# Fitting a helical minibinder to a Novosphingobium OmpA family protein

A binder at this site has to deal with greasy side chains interspersed with charged ones and with exposed loop backbone. Covering nonpolar surface is generally favorable, but any polar group buried along the way gives up its water and needs a new partner. The target is an OmpA family protein from Novosphingobium, possibly just one domain of it, and the binder is a 74-residue helical miniprotein.

Target sequence: MASGPVHAQSAVRIEAGALVLPAPVRFESGTDVLAKGSDEGLSQVAQFLAEKSYISLLRIETNASMLPDRDANLTLGAARAKRLSAWFEAHGIDCKRLILVTFGQDKPVAAGRSEENERVEFRPAKLRGLAIGGMPVDGGGMVVQPPCP

Starting binder: MSLEEQRRHFAEVEQRIVDEIANGEIRNLTEAELRRLLLRRLVAISGDEEAYRAFLDTPEMQRYIRVLAEAARQ

Predicted complex (target, then binder):
Amino acid sequence: MASGPVHAQSAVRIEAGALVLPAPVRFESGTDVLAKGSDEGLSQVAQFLAEKSYISLLRIETNASMLPDRDANLTLGAARAKRLSAWFEAHGIDCKRLILVTFGQDKPVAAGRSEENERVEFRPAKLRGLAIGGMPVDGGGMVVQPPCP
Amino acid sequence: MSLEEQRRHFAEVEQRIVDEIANGEIRNLTEAELRRLLLRRLVAISGDEEAYRAFLDTPEMQRYIRVLAEAARQ
């Protein structure tokens, strides 16, 4: 078993305002069930947040486009956001560091129903309590509020 | 250079600096140092130092630079 002396740092970095994950976070098509392999990506996000305590608010953006109805995709996006929030809470991330937002089908990166639009994105929204980038902390999406004391 | 082009260059430079702060690659810059960094990068793209000096000295931009500097403090 090869174990290199290479410095094994998280490969997570922020580019164009979003975390770039070596292991993508995805849902099974048309569902709020996390796809195989997503636990690794979520663990990388959790580790990134633990290492960068100055990121005081992370926006979790969910998208859903595979259902035939806009309201259904909005509801599915909200369910996906809640699933991610539950995952992070179960793995020690303070819910006060998360804002959950869904766009449903309203922020496409590809035309029509496409798996490319079934993405999850993670975007720093506040550093040291300060909103950055001159944008609203919700990024223009629908806020999905989990209970947070 | 057009106003639209100036704003596009600024948005690009701004986003890269915000990313660098969030990644922990920029830390503990003063407001003056951050203003200087912004200006240097904008001039490198456009060559229009006078326009960007005037823009960065507006009260709105001075407030924003203060926010960025505080966000980057370690």

All structures and binding changes here come from a computer model, and none is measured. Each variant is built from the running best and compared with it. Substitutions are always in the binder, and target residues are identified as such.

## The end of helix 1 and its partner, helix 4

The first variant combines D19A, A22G, N23Q and A71E. D19 hydrogen-bonds to the backbone of target A16 and G17, N23 to that of target I14, and both alanines lean on target L127. The changes are predicted to destabilize the complex severely. No reliable docking emerges, perhaps because D19's hydrogen bonds are removed while a charge arrives beside a leucine.

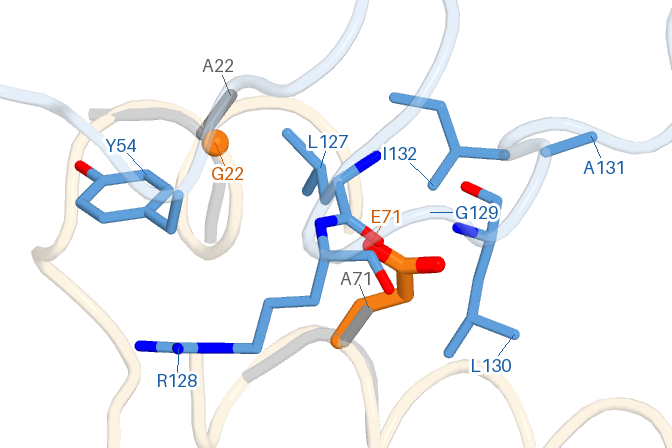
A22G and A71E on the earlier pose near target Y54, L127 and R128, with old side chains gray, new ones orange and target residues blue. Dashes in these pictures mark polar contacts in a single prediction; the text counts only contacts that most of the models share.

Next come E14Q, N23A, Y64N and A71V. E14 grazes target G133 and Y64 bonds to its backbone, while N23 and A71 hold target I14 and L127, respectively. This variant is predicted to bind far worse. Its placement is uncertain, and although alanine cannot make N23's side-chain hydrogen bond, any of the substitutions could contribute.

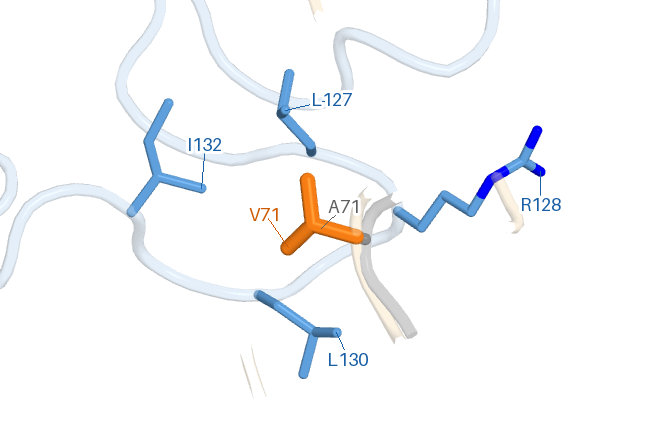
A71V overlaid on the earlier pose, beside target L127, R128, L130 and I132.

E14S, N23F and V67Y replace the light contact with target G133, the bond to target I14 and a valine that brushes target L130 and A131. A much weaker binder is expected. Again no pose is dependable; the aromatic rings may be too bulky for these positions.

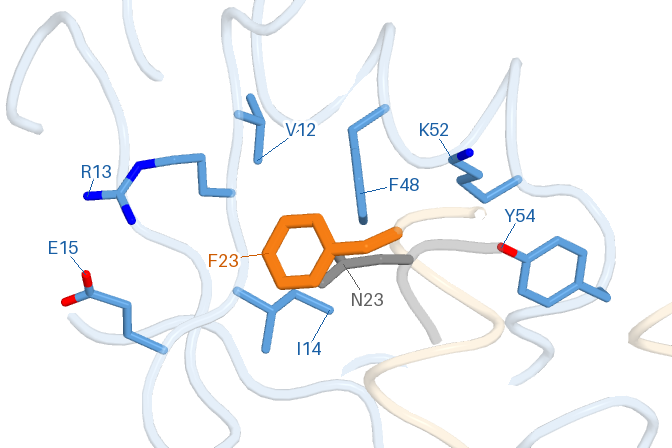
N23F with target R13, I14, F48 and neighboring residues.

In Q15I, I45L and A71V, the old Q15 rests on target A16, I45 has no lasting contact, and A71 meets target L127. Predicted binding is essentially unchanged, so the starting design remains the running best. The pose shifts: V71 reaches target Y54 and R128, and V18 takes up target L127 as I21 and A22 release it. Gains and losses seem to cancel.

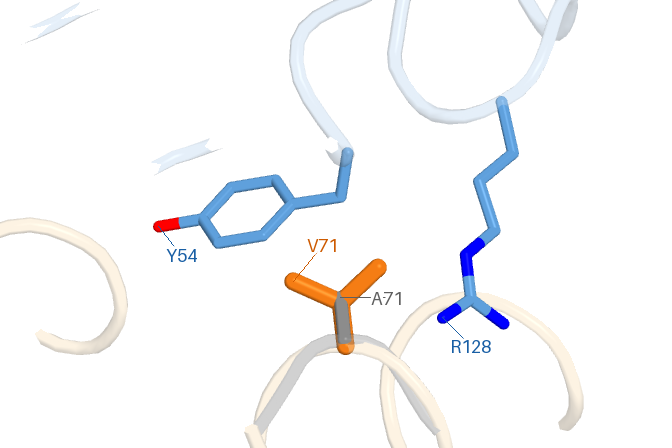
A71V near target Y54 and R128, with the old binder laid onto the new pose.

Q15P, V18L, E70D and A71P alter residues lying against target A16, I132, L130 and L127, in that order. The complex is predicted to be greatly destabilized. The model cannot place the binder with confidence, plausibly because proline lacks the amide hydrogen a helix needs and now interrupts both contacting helices.

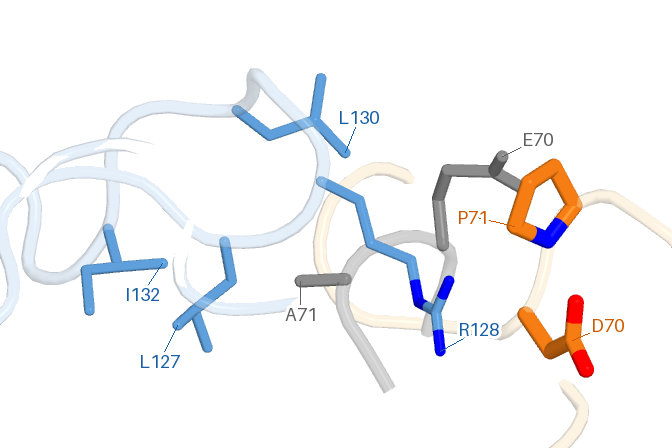
A71P and E70D on the earlier pose, near target L127, R128 and L130.

## Around the target's L127–G134 stretch

Another variant brings A11G, V67L and Q74D. A11 has no regular partner, V67 only skims target L130 and A131, and Q74 skims target R128. It is predicted to bind better and becomes the running best. L67 now settles against target L130, joined by L68 and A71, and N23 gains target R13. Leucine's longer reach is the likeliest explanation, since the other substituted positions gain nothing, but it is not tested alone.

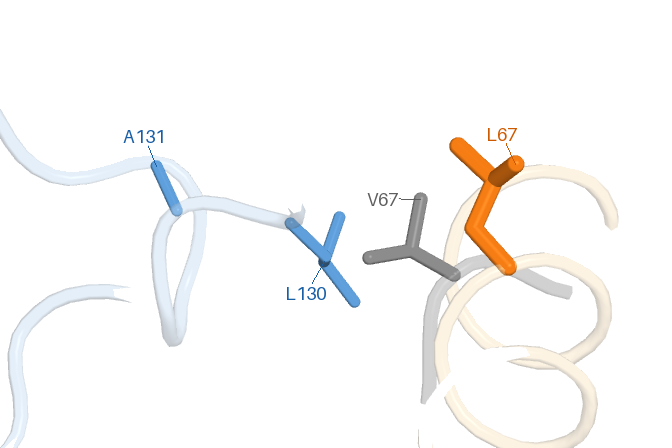
V67L beside target L130 and A131.

On this background, E14T, I21L and N23V change a glutamate now bonded to the backbone of target G133, an isoleucine against target L127, and the asparagine bonded to target I14. The result is expected to be a weaker binder. T14 loses contact, L21 makes a backbone bond to target Y54, and V23 touches target I14 and F48. The new nonpolar contact apparently fails to repay the lost hydrogen bonds.

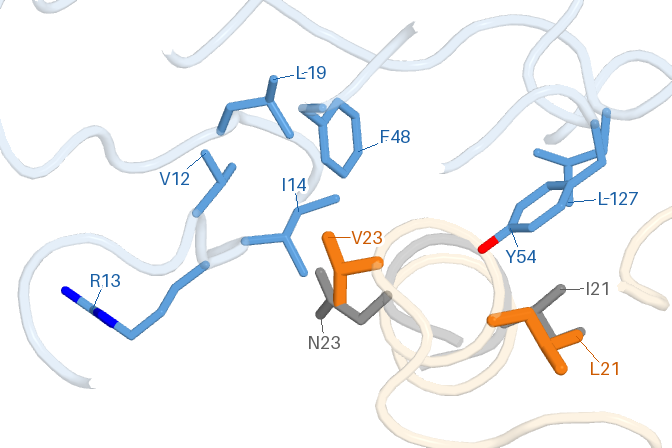
N23V and I21L among target R13, I14, F48, Y54 and L127.

V18P, E25A, A71G and R73K follow. V18 covers target I132, E25 forms a salt bridge with target R13, A71 meets target L127 and L130, and R73's backbone bonds to target R128. Binding is predicted to be far worse. No convincing complex forms, as might follow from putting proline and glycine into helices while deleting a charge pair.

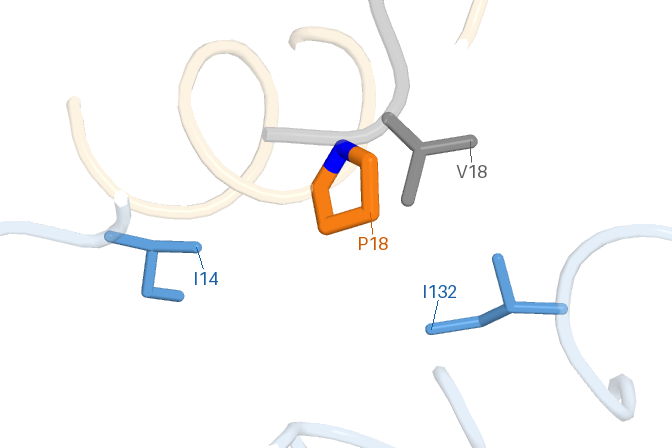
V18P placed on the earlier pose, next to target I14 and I132.

## The target's R13–G17 segment and its neighbors

D19E, N23Q and L68M modify the residues bonded to the backbone of target I14, A16 and G17, along with a leucine on target L130. They are predicted to destabilize the complex sharply, leaving no trustworthy pose. D19E and N23Q keep their functional groups but each add a methylene, which suggests that reach matters when the partner is backbone.

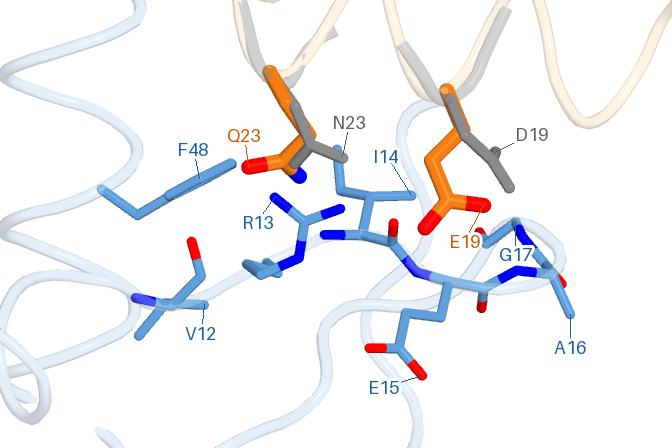
D19E and N23Q on the earlier pose, along target V12 through G17.

With E14F, Q15M, N23S and E25K, the affected contacts are E14's bond to target G133, Q15's slight touch on target A16 and G17, N23's bond to target I14, and E25's salt bridge. This is expected to be a far weaker binder. Its orientation is unresolved; a lysine facing target R13 could turn attraction into repulsion.

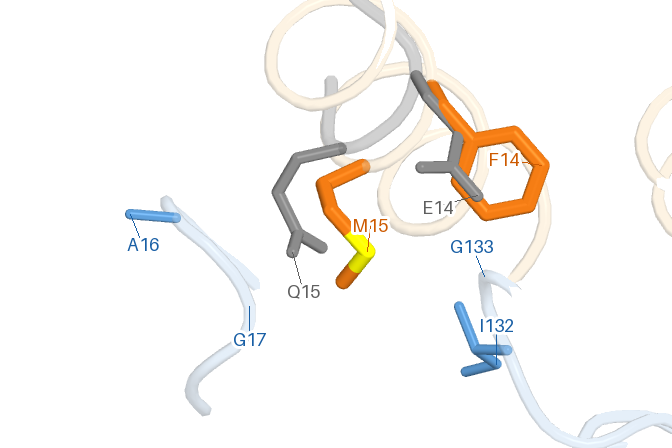
Q15M and E14F on the earlier pose, near target A16, G17, I132 and G133.

E14K, V18L, E25Y and L67I replace partners of target G133, I132, R13 and L130, respectively. The variant is predicted to bind worse. L18 extends to target G134, but K14 loses the hydrogen bond, Y25 trades the salt bridge for a hydrogen bond, and I67 only grazes target L130, which L68 and A71 also release. The thinner cover on that leucine probably adds to the polar losses.

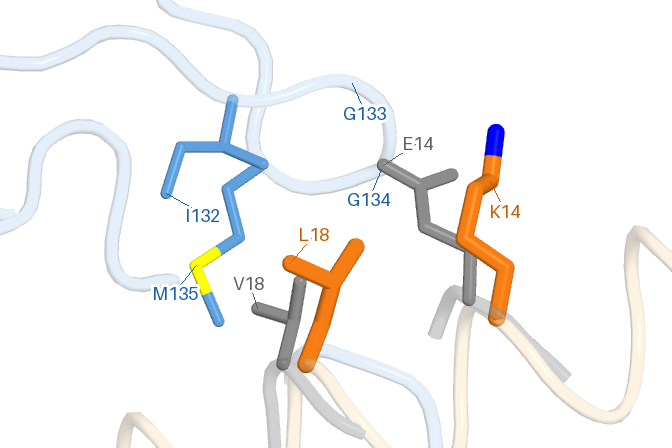
V18L and E14K beside target I132, G133, G134 and M135.

## The surface around target Y54

A22M, L29F and Y64H come next. A22 offers only a backbone bond to target Y54, L29 has no steady partner, and Y64 bonds to target G133. The combination is predicted to stabilize the complex and is carried forward as the running best. M22 reaches among target I14, Y54, I55, P124 and L127, while H64 turns to target L130. A flexible, nonpolar methionine seems well suited to filling space that alanine leaves empty, though the credit may be shared.

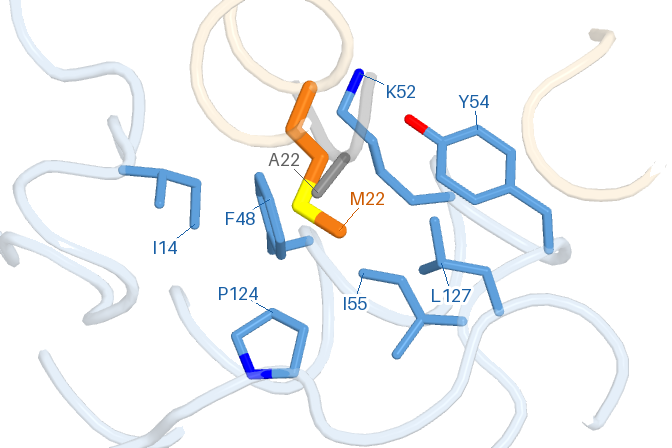
A22M surrounded by target I14, F48, K52, Y54, I55, P124 and L127.

Q15N, M22K and E25R then change that methionine, a glutamine now against target G17 and G133, and the partner of target R13. Predicted binding falls steeply, and the docking becomes unreliable. Lysine would bring a charge into a largely nonpolar pocket, and arginine would confront another arginine.

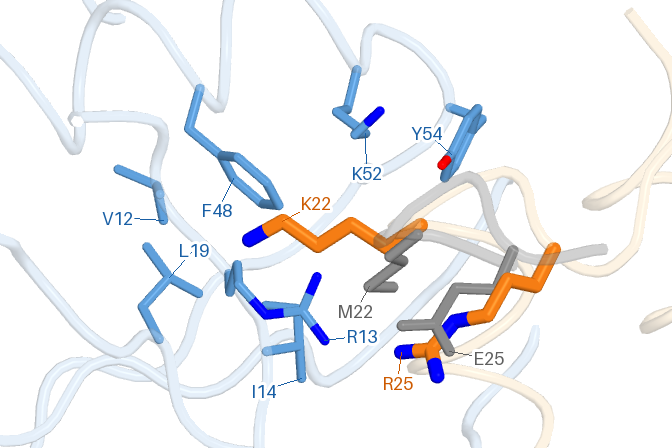
M22K and E25R on the earlier pose, with target R13, I14, F48 and Y54.

D19N, E25D and L67N act on the bonds to target A16 and G17, the salt bridge to target R13 and the contact with target L130. A much weaker binder is expected. D25 keeps the bridge, but N19 loses its backbone bonds and N67 scarcely reaches target L130. Backbone NH groups need acceptors, so exchanging a carboxylate oxygen for an amide nitrogen is a likely cost, as is the lost leucine.

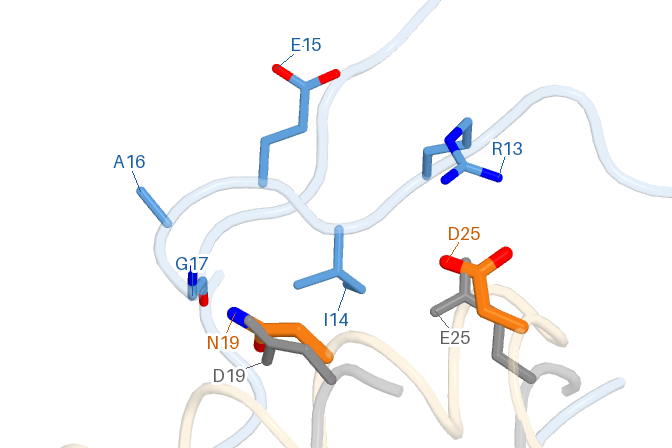
D19N and E25D along target R13 through G17.

D19L, M22I, N23E and L67I together replace the residues bonded to target I14, A16 and G17, the pocket methionine and the leucine on target L130. The predicted destabilization is large. No pose is credible enough to assign blame, but leucine cannot accept D19's hydrogen bonds, and isoleucine lacks methionine's reach.

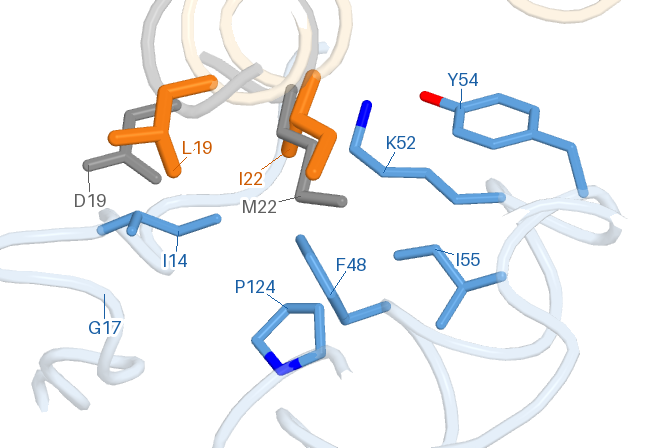
M22I and D19L near target I14, G17, F48, Y54 and P124.

## The rim of the interface and the scaffold behind it

In N23S, E70D and D74E, the original N23 touches target R13 and I14, E70's backbone bonds to target R128, and D74 brushes target Y54 and R128. The variant is predicted to bind much worse. S23 still bonds to target I14, D70 keeps its bond, and E74 gains target Y54. However, N23's packing disappears, V18 leaves target L127 and I132, and M22 leaves target L127. Keeping the hydrogen bonds seems insufficient when the surrounding fit loosens.

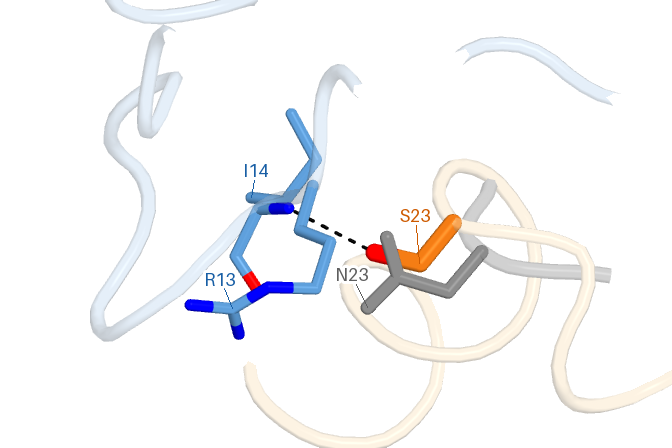
N23S next to target R13 and I14.

E14Y, I21S, L67F and D74N alter E14's contacts with target I132 and G133, L67's with target L130, and light touches by I21 and D74 around target Y54. The complex is predicted to be strongly destabilized. Y14 and F67 retain the nonpolar contacts, but the bond to target G133 goes, as do L68's contact with target L130 and the backbone bonds from E70 and A71 to target R128. The larger ring at 67 may displace helix 4.

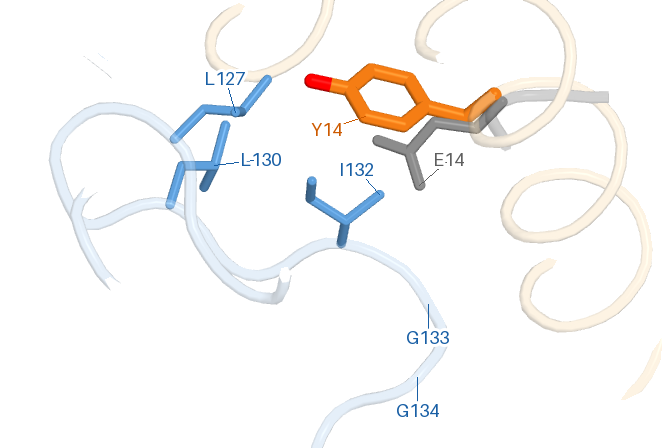
E14Y near target L127, L130, I132, G133 and G134.

Q15I, R27K, R63Q and A71V change a glutamine on target G17 and G133, arginines with no lasting target contact, and an alanine on target L127. This is expected to be a stronger binder and becomes the running best. I15 covers target I132 and G133, Q63 meets target L130, and V71 meets target Y54; M22 adds target F48 and K52, and L67 adds target L127. Broader nonpolar burial is a reasonable explanation. Q15I and A71V brought no gain in the earlier shifted pose, so their value may depend on the surrounding residues.

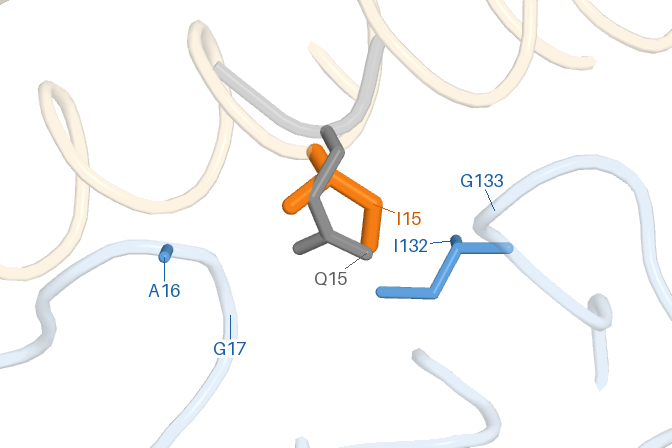
Q15I beside target A16, G17, I132 and G133.

R35E, R41P and A51G lie in helices 2 and 3, where none has a steady target contact. The variant is predicted to bind worse and is not kept. The new residues also stay clear of the target, and N23 even regains its packing against target I14, so contacts do not explain the loss. Proline and glycine may weaken the supporting helices.

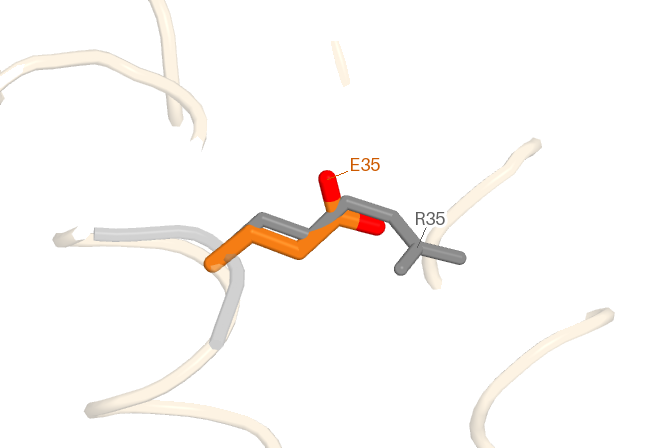
R35E, with no target residue close enough to be drawn.

## What this target wants from a binder

The best design overall carries A11G, V67L and Q74D, then A22M, L29F and Y64H, then Q15I, R27K, R63Q and A71V. It is predicted to bind far better than the start, with a confidently modelled interface.

Final binder: MSLEEQRRHFGEVEIRIVDEIMNGEIKNFTEAELRRLLLRRLVAISGDEEAYRAFLDTPEMQQHIRLLAEVARD

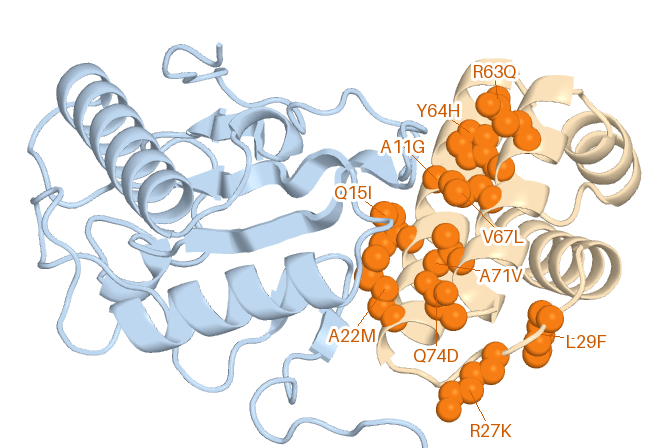
The final complex, with the target pale blue, the binder pale orange and side chains that differ from the start as orange spheres.

The predictions favor a nonpolar center bordered by precisely placed polar groups. Position 22 suits a long, flexible hydrophobe such as methionine, nestled among target I14, F48, Y54, I55 and P124. I15 and V18 cover target I132, leucine at 67 spans target L127 and L130, and V71 rests on target Y54. Q63 and H64 complete the cover of target L130.

At the border, the predictions favor aspartate at 19 for the backbone of target A16 and G17, asparagine at 23 for that of target I14, and glutamate at 14 for that of target G133. Acidic E25 and E70 pair with target R13 and R128.

They disfavor changing the length or chemistry of D19 and N23, putting positive charge at 22 or 25, replacing L67 with polar, aromatic or β-branched residues, and introducing proline into the helices, even away from the interface. Because every variant combines several substitutions, each of these preferences remains an inference.